Client: Which surface of the target does this minibinder cover? The target is a TetR family transcriptional regulator from Rhodococcus.

Target sequence: MTDKRAAVLDAAIEVLGTEGVRALTHRRVDARAGVPAGSTSNYFRTRGALVEGVLDRLLQADRRDLAVLTAGGRAPDRQGLEDLLRDYVLYATGPDAVKTRARLALFVESTTVPALRASVGARRGELRDWGAGILAALGADDPEAAARIVVDYLDGVILHRLTSADGEDDGQTDPQVGIGRVLDAVLPRTPVM

Starting binder, 85 residues: SDDLPALDEEEQAAFERLIAEARTLLDRAKRDGFDALDDNDRVRLASLAMRIAYVARGYRVRDPDEAERLLDELVDEIEEAKRRR

Predicted starting complex, target first:
């Protein structure tokens, strides 16, 4: 991928994550990237090609974040997993919020655009597989079902935090409490010492 | 960036301690391979990386290039370990 093509796609992600899917046009991307009019169409001739390029670029970024997230993936203790999931939610809804909004926009788009569903589904499958492995190591009876519950919960927490002001007067809580309760629901209890 | 909120001195010192801890674990991973770290050290390093990314990409820090180098080096070590598996 050339530096100019990557710069165009990074600008497109910014447009998508700050202005929404309707704003994702060649003209708006050119303006955001600070490139001459027509530059985006040189790389992505149609809006469909641009959207596919954006999805691919987001999946590349996800692979890097997923690599970090799954680094402890064999058998961390329960507390380590809670800390990691909390830290991920805070990162995704804080400094990475623009990319996270872009991912959610494409996730919603994939519900009515079949061409996007395979790629979106594959990414979610990777998260569930990783989660199932960890939860099996921690003793979950049905690790695949447990992973779906945990991943669906994290999606909800992330969505809620992006639609509410983080740490503001609206009563938003530390995600670790909810993460802990979900893990309690899917894992064997540790005896009180 | 100059547009990001700055850390105060106490916050900057705490951030530098996160960097130092992550660097210690990462140096062991570079020397011995990522999979030679035990599971708890690996998850700790992942958690530190997320905290470092949160701070370095959300705030103006004293040495943002060191933070980004650390994060890039970590991903490289993880990807190298995956290739060996």
């Amino acid at each position: 991928m050339t530096d100019k093509r990557a710069a165009v796609l990074d600008a497109a992600i910014e447009v998508l994550g700050t202005e929404g899917v309707r704003a994702l046009t060649h003209r708006r991307v050119d303006a955001r990237a600070g490139v001459p009019a027509g530059s985006t169409s040189n790389y992505f001739r149609t809006r469909g090609a641009l959207v596919e390029g954006v999805l691919d670029r987001l999946l590349q970024a996800d692979r890097r974040d997923l690599a970090v997230l799954t680094a402890g993936g064999r058998a961390p203790d329960r507390q380590g997993l809670e800390d990691l999931l909390r830290d991920y939610v805070l990162y995704a809804t804080g400094p990475d919020a623009v990319k996270t909004r872009a991912r959610l926009a494409l996730f919603v788009e994939s519900t009515t655009v079949p061409a996007l569903r395979a790629s979106v589904g594959a990414r979610r499958g990777e998260l569930r597989d990783w989660g199932a492995g960890i939860l099996a190591a921690l003793g979950a009876d049905d690790p695949e079902a447990a992973a779906r519950i945990v991943v669906d919960y994290l999606d909800g927490v992330i969505l809620h935090r992006l639609t509410s002001a983080d740490g503001e007067d609206d009563g938003q809580t530390d995600p670790q409490v909810g993460i802990g309760r979900v893990l309690d629901a899917v894992l064997p209890r540790t005896p009180v010492m | 960036s100059d547009d990001l909120p700055a850390l105060d001195e106490e916050e900057q010192a705490a951030f530098e301690r996160l960097i130092a801890e992550a660097r210690t674990l990462l140096d062991r991973a570079k020397r011995d391979g990522f999979d030679a770290l035990d599971d708890n050290d690996r998850v700790r390093l992942a958690s530190l990386a997320m905290r470092i990314a949160y701070v370095a990409r959300g705030y103006r820090v004293r040495d943002p290039d060191e933070a980004e180098r650390l994060l890039d080096e970590l991903v490289d070590e993880i990807e190298e370990a995956k290739r060996r598996r």

Consultant: It covers two helical stretches and the loop between them, mainly using its own second and third helices. Every structure and ranking here reflects a computed picture of the interface rather than a laboratory measurement.

Client: How does the binder fare with isoleucine 78 to alanine?

Consultant: It ranks worse than the start. Ile78, on helix 3, rests against target Ala67 and Ala71. The variant has no reliable placement, but alanine is probably too short to cover that nonpolar patch.

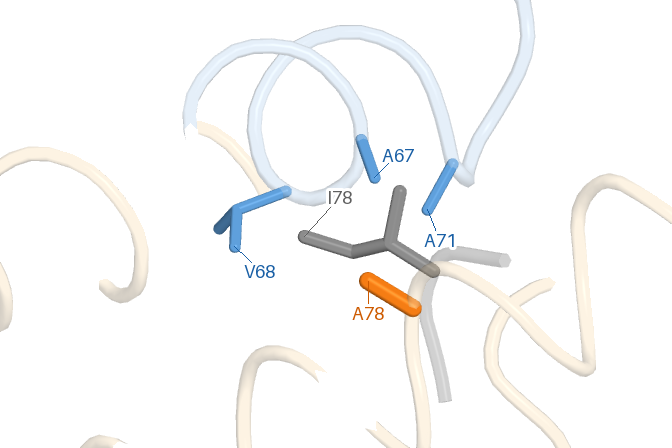
Isoleucine 78 to alanine near target Ala67, Val68 and Ala71, with the old side chain gray, the new one orange and target residues blue. In every panel, a dashed line is a polar contact in that particular model; the text follows the consensus of the predictions, so the two can differ.

Client: And tyrosine 54 to arginine?

Consultant: That also ranks worse. On helix 2, Tyr54 lies against target Leu90, Tyr91 and Pro95. Arginine's contacts are uncertain, though a flexible, charged chain plausibly suits this hydrophobic surface less than a ring does.

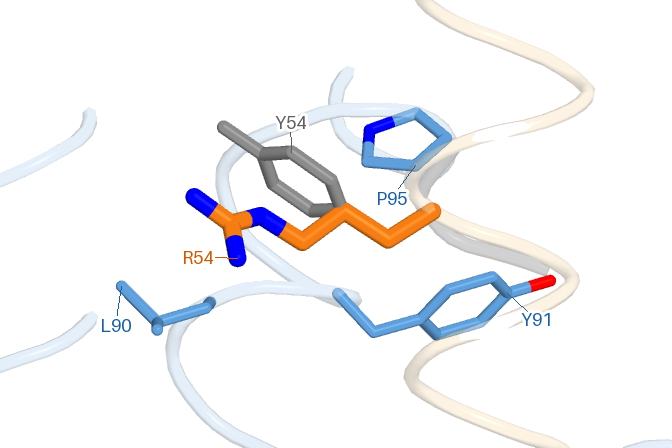
Tyrosine 54 to arginine beside target Leu90, Tyr91 and Pro95.

Client: What about serine 47 to threonine?

Consultant: Threonine ranks worse. Ser47, on helix 2, hydrogen-bonds to target Asp87. The edit preserves a hydroxyl, so crowding by the added methyl is a possible cause, but the modelled complex is too uncertain to tell.

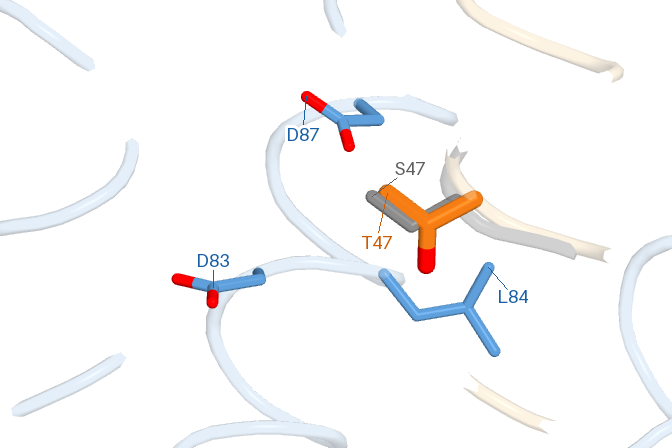
Serine 47 to threonine, overlaid on the earlier design's pose, with target Asp83, Leu84 and Asp87.

Client: How does the round with alanine 49 to tyrosine go?

Consultant: It ranks better and becomes the running best. Ala49, on helix 2, only grazes target Val68, whereas tyrosine settles against it, which likely helps by burying nonpolar surface. Binder Met50 loses its own contact with that valine, while binder Asp39 and Ala46 gain target Gly73 and Leu84, respectively.

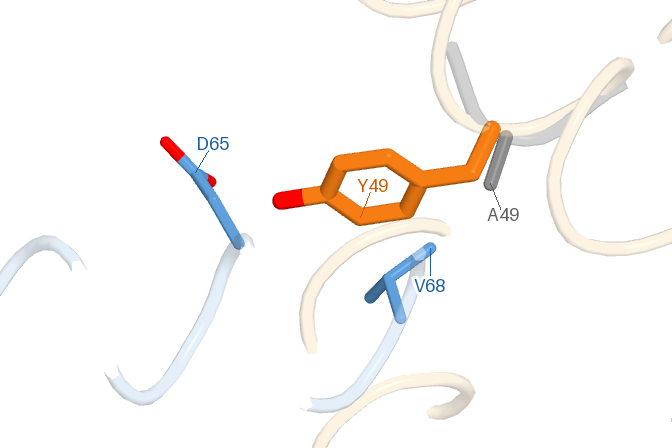
Alanine 49 to tyrosine near target Asp65 and Val68.

Client: With Tyr49 carried forward, what does alanine 46 to isoleucine do?

Consultant: The design ranks far worse. Ala46, on helix 2, nestles against target Val68 and Leu84. No dependable arrangement emerges with isoleucine, perhaps because the space is too tight for a branched chain.

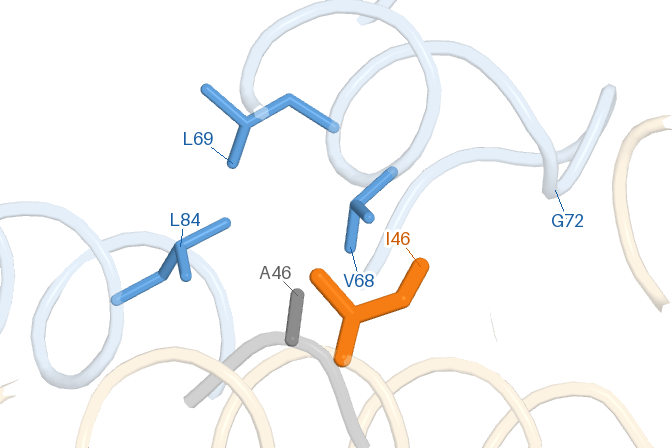
Alanine 46 to isoleucine among target Val68, Leu69, Gly72 and Leu84.

Client: And valine 43 to glutamine?

Consultant: This one ranks worse. Val43, on helix 2, touches target Gly72, Pro76, Gly80 and Leu84, and glutamine keeps only the proline. Binder Asp39 also lets go of the target loop, although Tyr49 gains a hydrogen bond to target Asp65. The site seems to prefer a compact, nonpolar group.

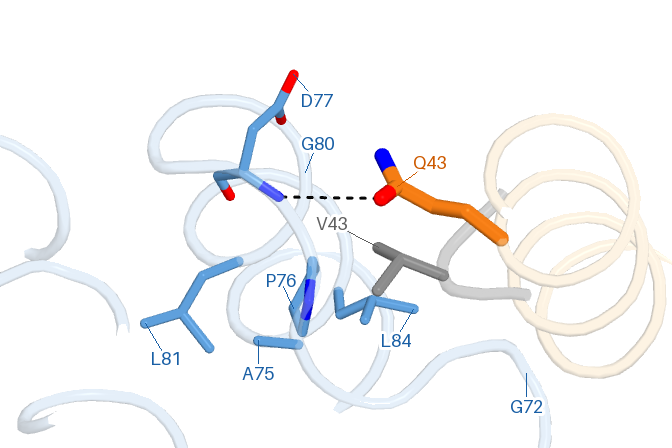
Valine 43 to glutamine near target Gly72, Pro76, Gly80 and Leu84.

Client: What happens with phenylalanine 34 to leucine?

Consultant: Leucine ranks worse. From a binder loop, Phe34 leans on target Ala71, which leucine scarcely reaches. The ring's extra length probably matters.

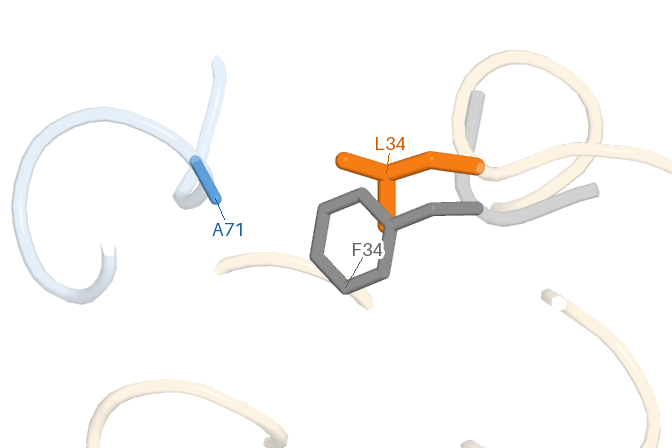
Phenylalanine 34 to leucine beside target Ala71.

Client: Glutamate 10 to aspartate?

Consultant: The ranking is about level, and the edit is not kept. Neither residue makes steady contact with the target from helix 1. A hydrogen bond appears between binder Tyr49 and target Asp65, without evident benefit.

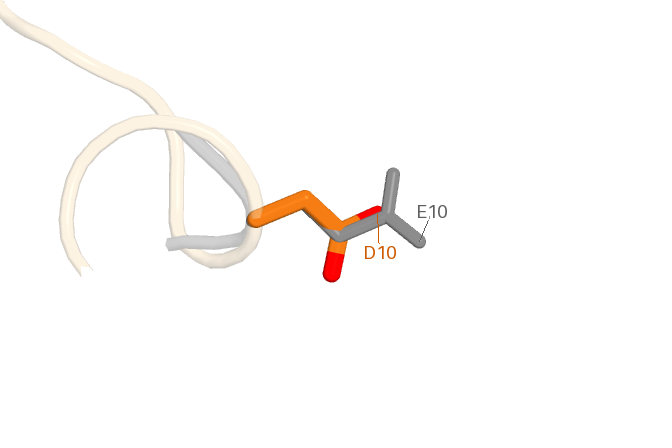
Glutamate 10 to aspartate, with no target residue close enough to draw.

Client: How about aspartate 39 to methionine?

Consultant: It ranks far worse. Asp39, early in helix 2, touches Gly73 and Ala75 in the target loop and hydrogen-bonds to the latter's backbone. Methionine's placement is unresolved, but losing the carboxylate may remove an anchor.

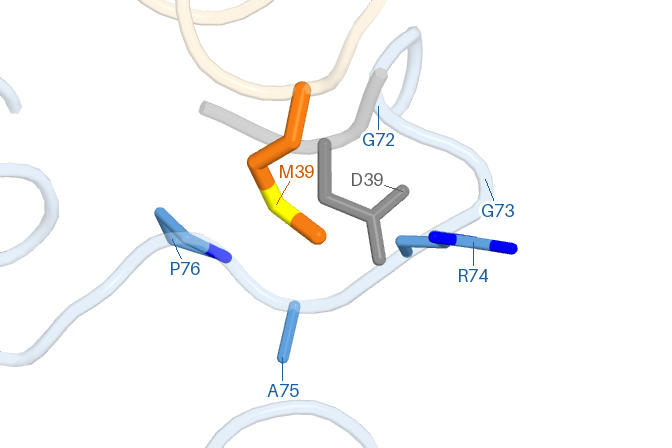
Aspartate 39 to methionine near target Gly73, Arg74 and Ala75.

Client: And valine 75 to tryptophan?

Consultant: Again the variant ranks far worse. Binder Val75, on helix 3, sits against target Arg64. The bulky indole may not fit there, though the prediction offers no trustworthy new contacts.

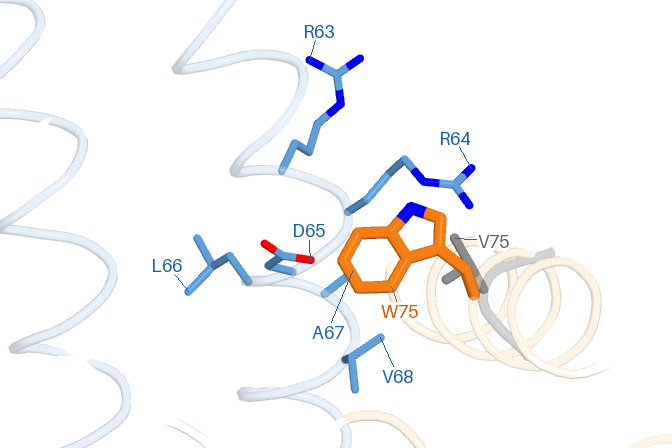
Valine 75 to tryptophan, overlaid on the earlier design's pose, with target Arg64, Ala67 and Val68.

Client: What does arginine 42 to tyrosine give?

Consultant: A far worse ranking. Arg42, on helix 2, meets target Gly72. Tyrosine adds target Ala71, and binder Asp39 picks up target Arg74. However, binder Phe34 loses target Ala71, and binder Val43 loses target Gly72 and Leu84. The rigid ring appears to gain contact at its neighbors' expense.

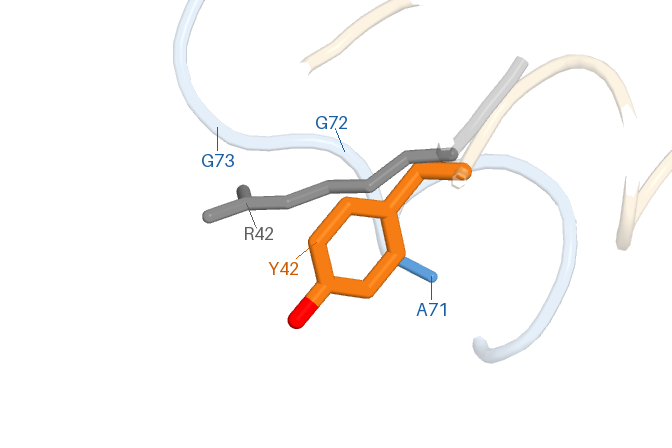
Arginine 42 to tyrosine beside target Ala71, Gly72 and Gly73.

Client: What about aspartate 39 to leucine?

Consultant: Like methionine, it ranks far worse and leaves the complex poorly defined. Leucine resembles aspartate in shape, but its side chain cannot hydrogen-bond to the backbone of target Ala75, suggesting that polarity matters here.

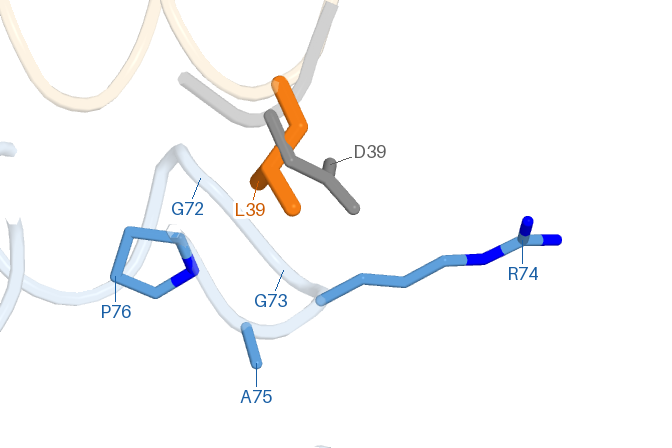
Aspartate 39 to leucine near target Gly73, Arg74 and Ala75.

Client: And arginine 42 to glutamine?

Consultant: Glutamine ranks better, joining Tyr49 in the running best. It preserves the contact with target Gly72 and adds a hydrogen bond to the backbone of target Gly73, a natural partner for an amide. Binder Met50 also reaches target Leu69, and binder Asp76 and Glu79 form salt bridges with target Arg64, so some benefit may be indirect.

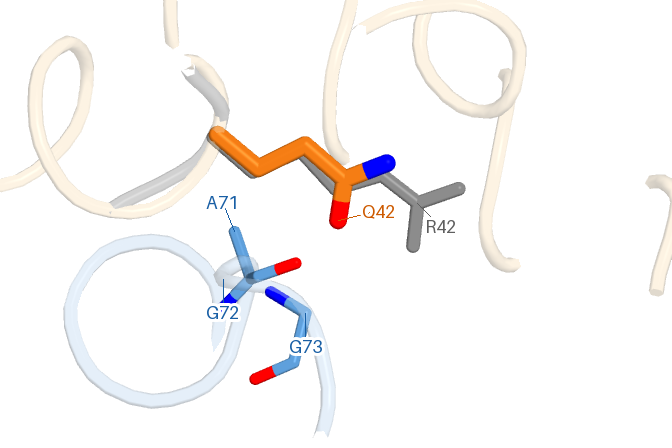
Arginine 42 to glutamine beside target Ala71, Gly72 and Gly73.

Client: How does glutamate 79 to glutamine compare?

Consultant: It ranks about the same, so Glu79 stays. On helix 3, glutamine gives up the salt bridge and merely brushes target Arg63, Arg64 and Ala67. Binder Asp76 loses its bridge too, which suggests these charge pairs contribute little.

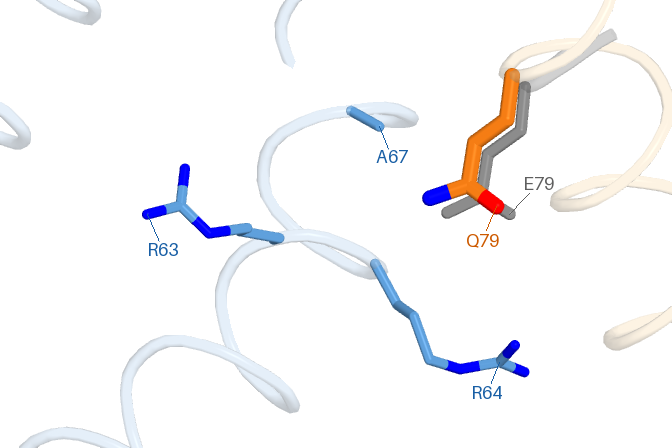
Glutamate 79 to glutamine near target Arg63, Arg64 and Ala67.

Client: What comes of the round with alanine 46 to leucine?

Consultant: That design ranks far worse. Leucine keeps target Leu84 but trades target Val68 for Asp65 and Leu69. Binder Gln42, Tyr49 and Met50 lose their packing against target Gly72, Val68 and Leu69, respectively, while binder Phe34 and Arg85 gain contacts. As with isoleucine, extra bulk seems to disturb the fit.

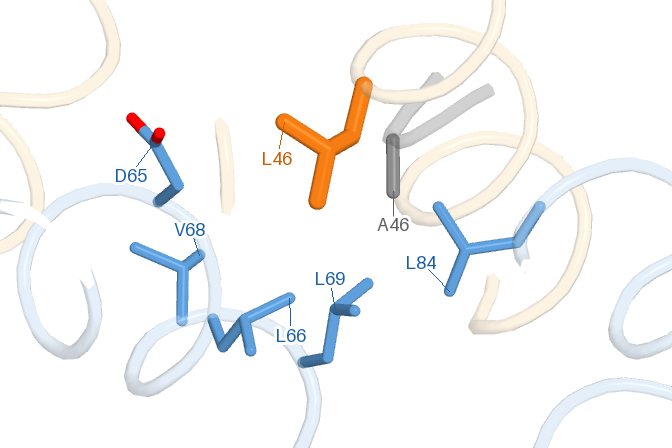
Alanine 46 to leucine among target Asp65, Val68, Leu69 and Leu84.

Client: Aspartate 39 to tryptophan?

Consultant: Tryptophan ranks far worse, with no convincing placement to replace aspartate's contacts at target Gly73 and Ala75. All the replacements tried here are larger and uncharged, so size, charge and hydrogen bonding cannot be separated as causes.

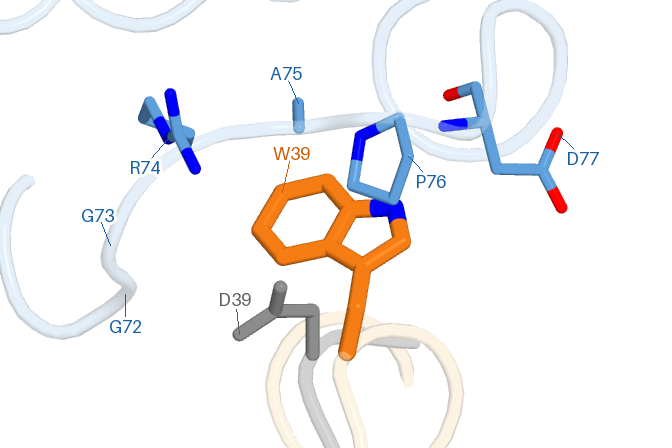
Aspartate 39 to tryptophan near target Gly73, Ala75 and Pro76.

Client: And methionine 50 to phenylalanine?

Consultant: It ranks far better and is kept. Met50, on helix 2, touches target Leu69, Asp87 and Tyr88. Phenylalanine retains these and adds target Asp65, Val68, Leu84 and Tyr91. Its broad ring probably fills the largely hydrophobic groove between the target helices more completely.

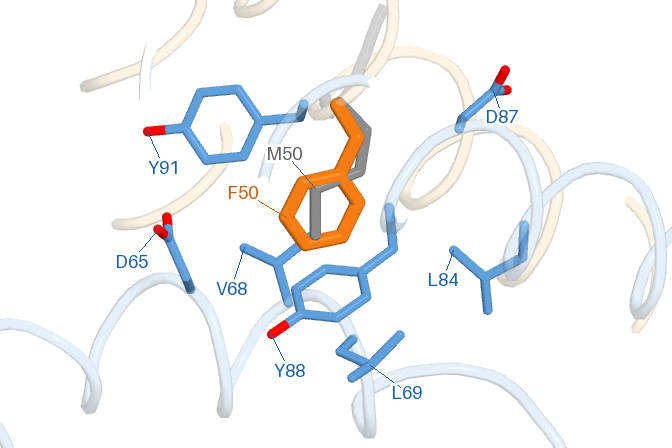
Methionine 50 to phenylalanine among target Val68, Leu69, Leu84, Tyr88 and Tyr91.

Client: Which design is best overall?

Consultant: The one combining alanine 49 to tyrosine, arginine 42 to glutamine and methionine 50 to phenylalanine. It ranks far better than the start, and its interface is predicted with confidence.

Its sequence: SDDLPALDEEEQAAFERLIAEARTLLDRAKRDGFDALDDNDQVRLASLYFRIAYVARGYRVRDPDEAERLLDELVDEIEEAKRRR

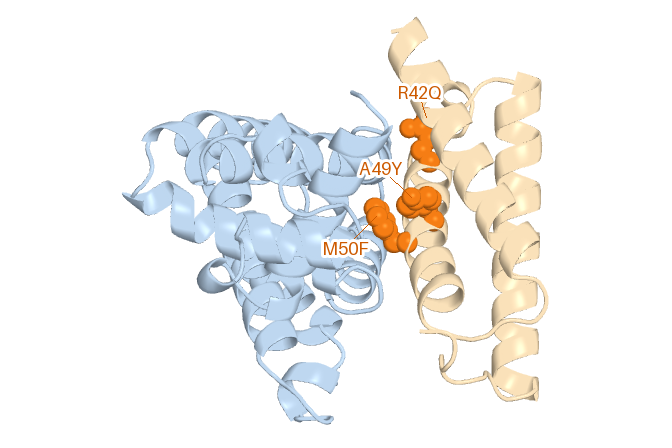
The whole final complex, with the target pale blue, the binder pale orange and side chains that differ from the start as orange spheres.

Client: So what does this target want from a binder?

Consultant: The predictions favor aromatic rings along binder helix 2: Phe50 in the groove, Tyr49 over target Val68, and Tyr54 against target Leu90 and Pro95. Beside them, they favor compact residues, namely nonpolar Val43 and Ala46, plus Ser47 with its hydrogen bond to target Asp87.

Facing the target loop, they prefer polar Asp39 and Gln42, although only Gln42 retains its backbone hydrogen bond in the final model. Binder Phe34 and Ile78 supply hydrophobic side chains long enough to reach target Ala71, while the salt bridges to target Arg64 appear dispensable.

They argue against shortening binder positions 34 or 78, or placing long polar chains at 43 or 54. Most strongly, they disfavor bulk at 46 or 75, tyrosine at 42, and hydrophobic replacements for Asp39.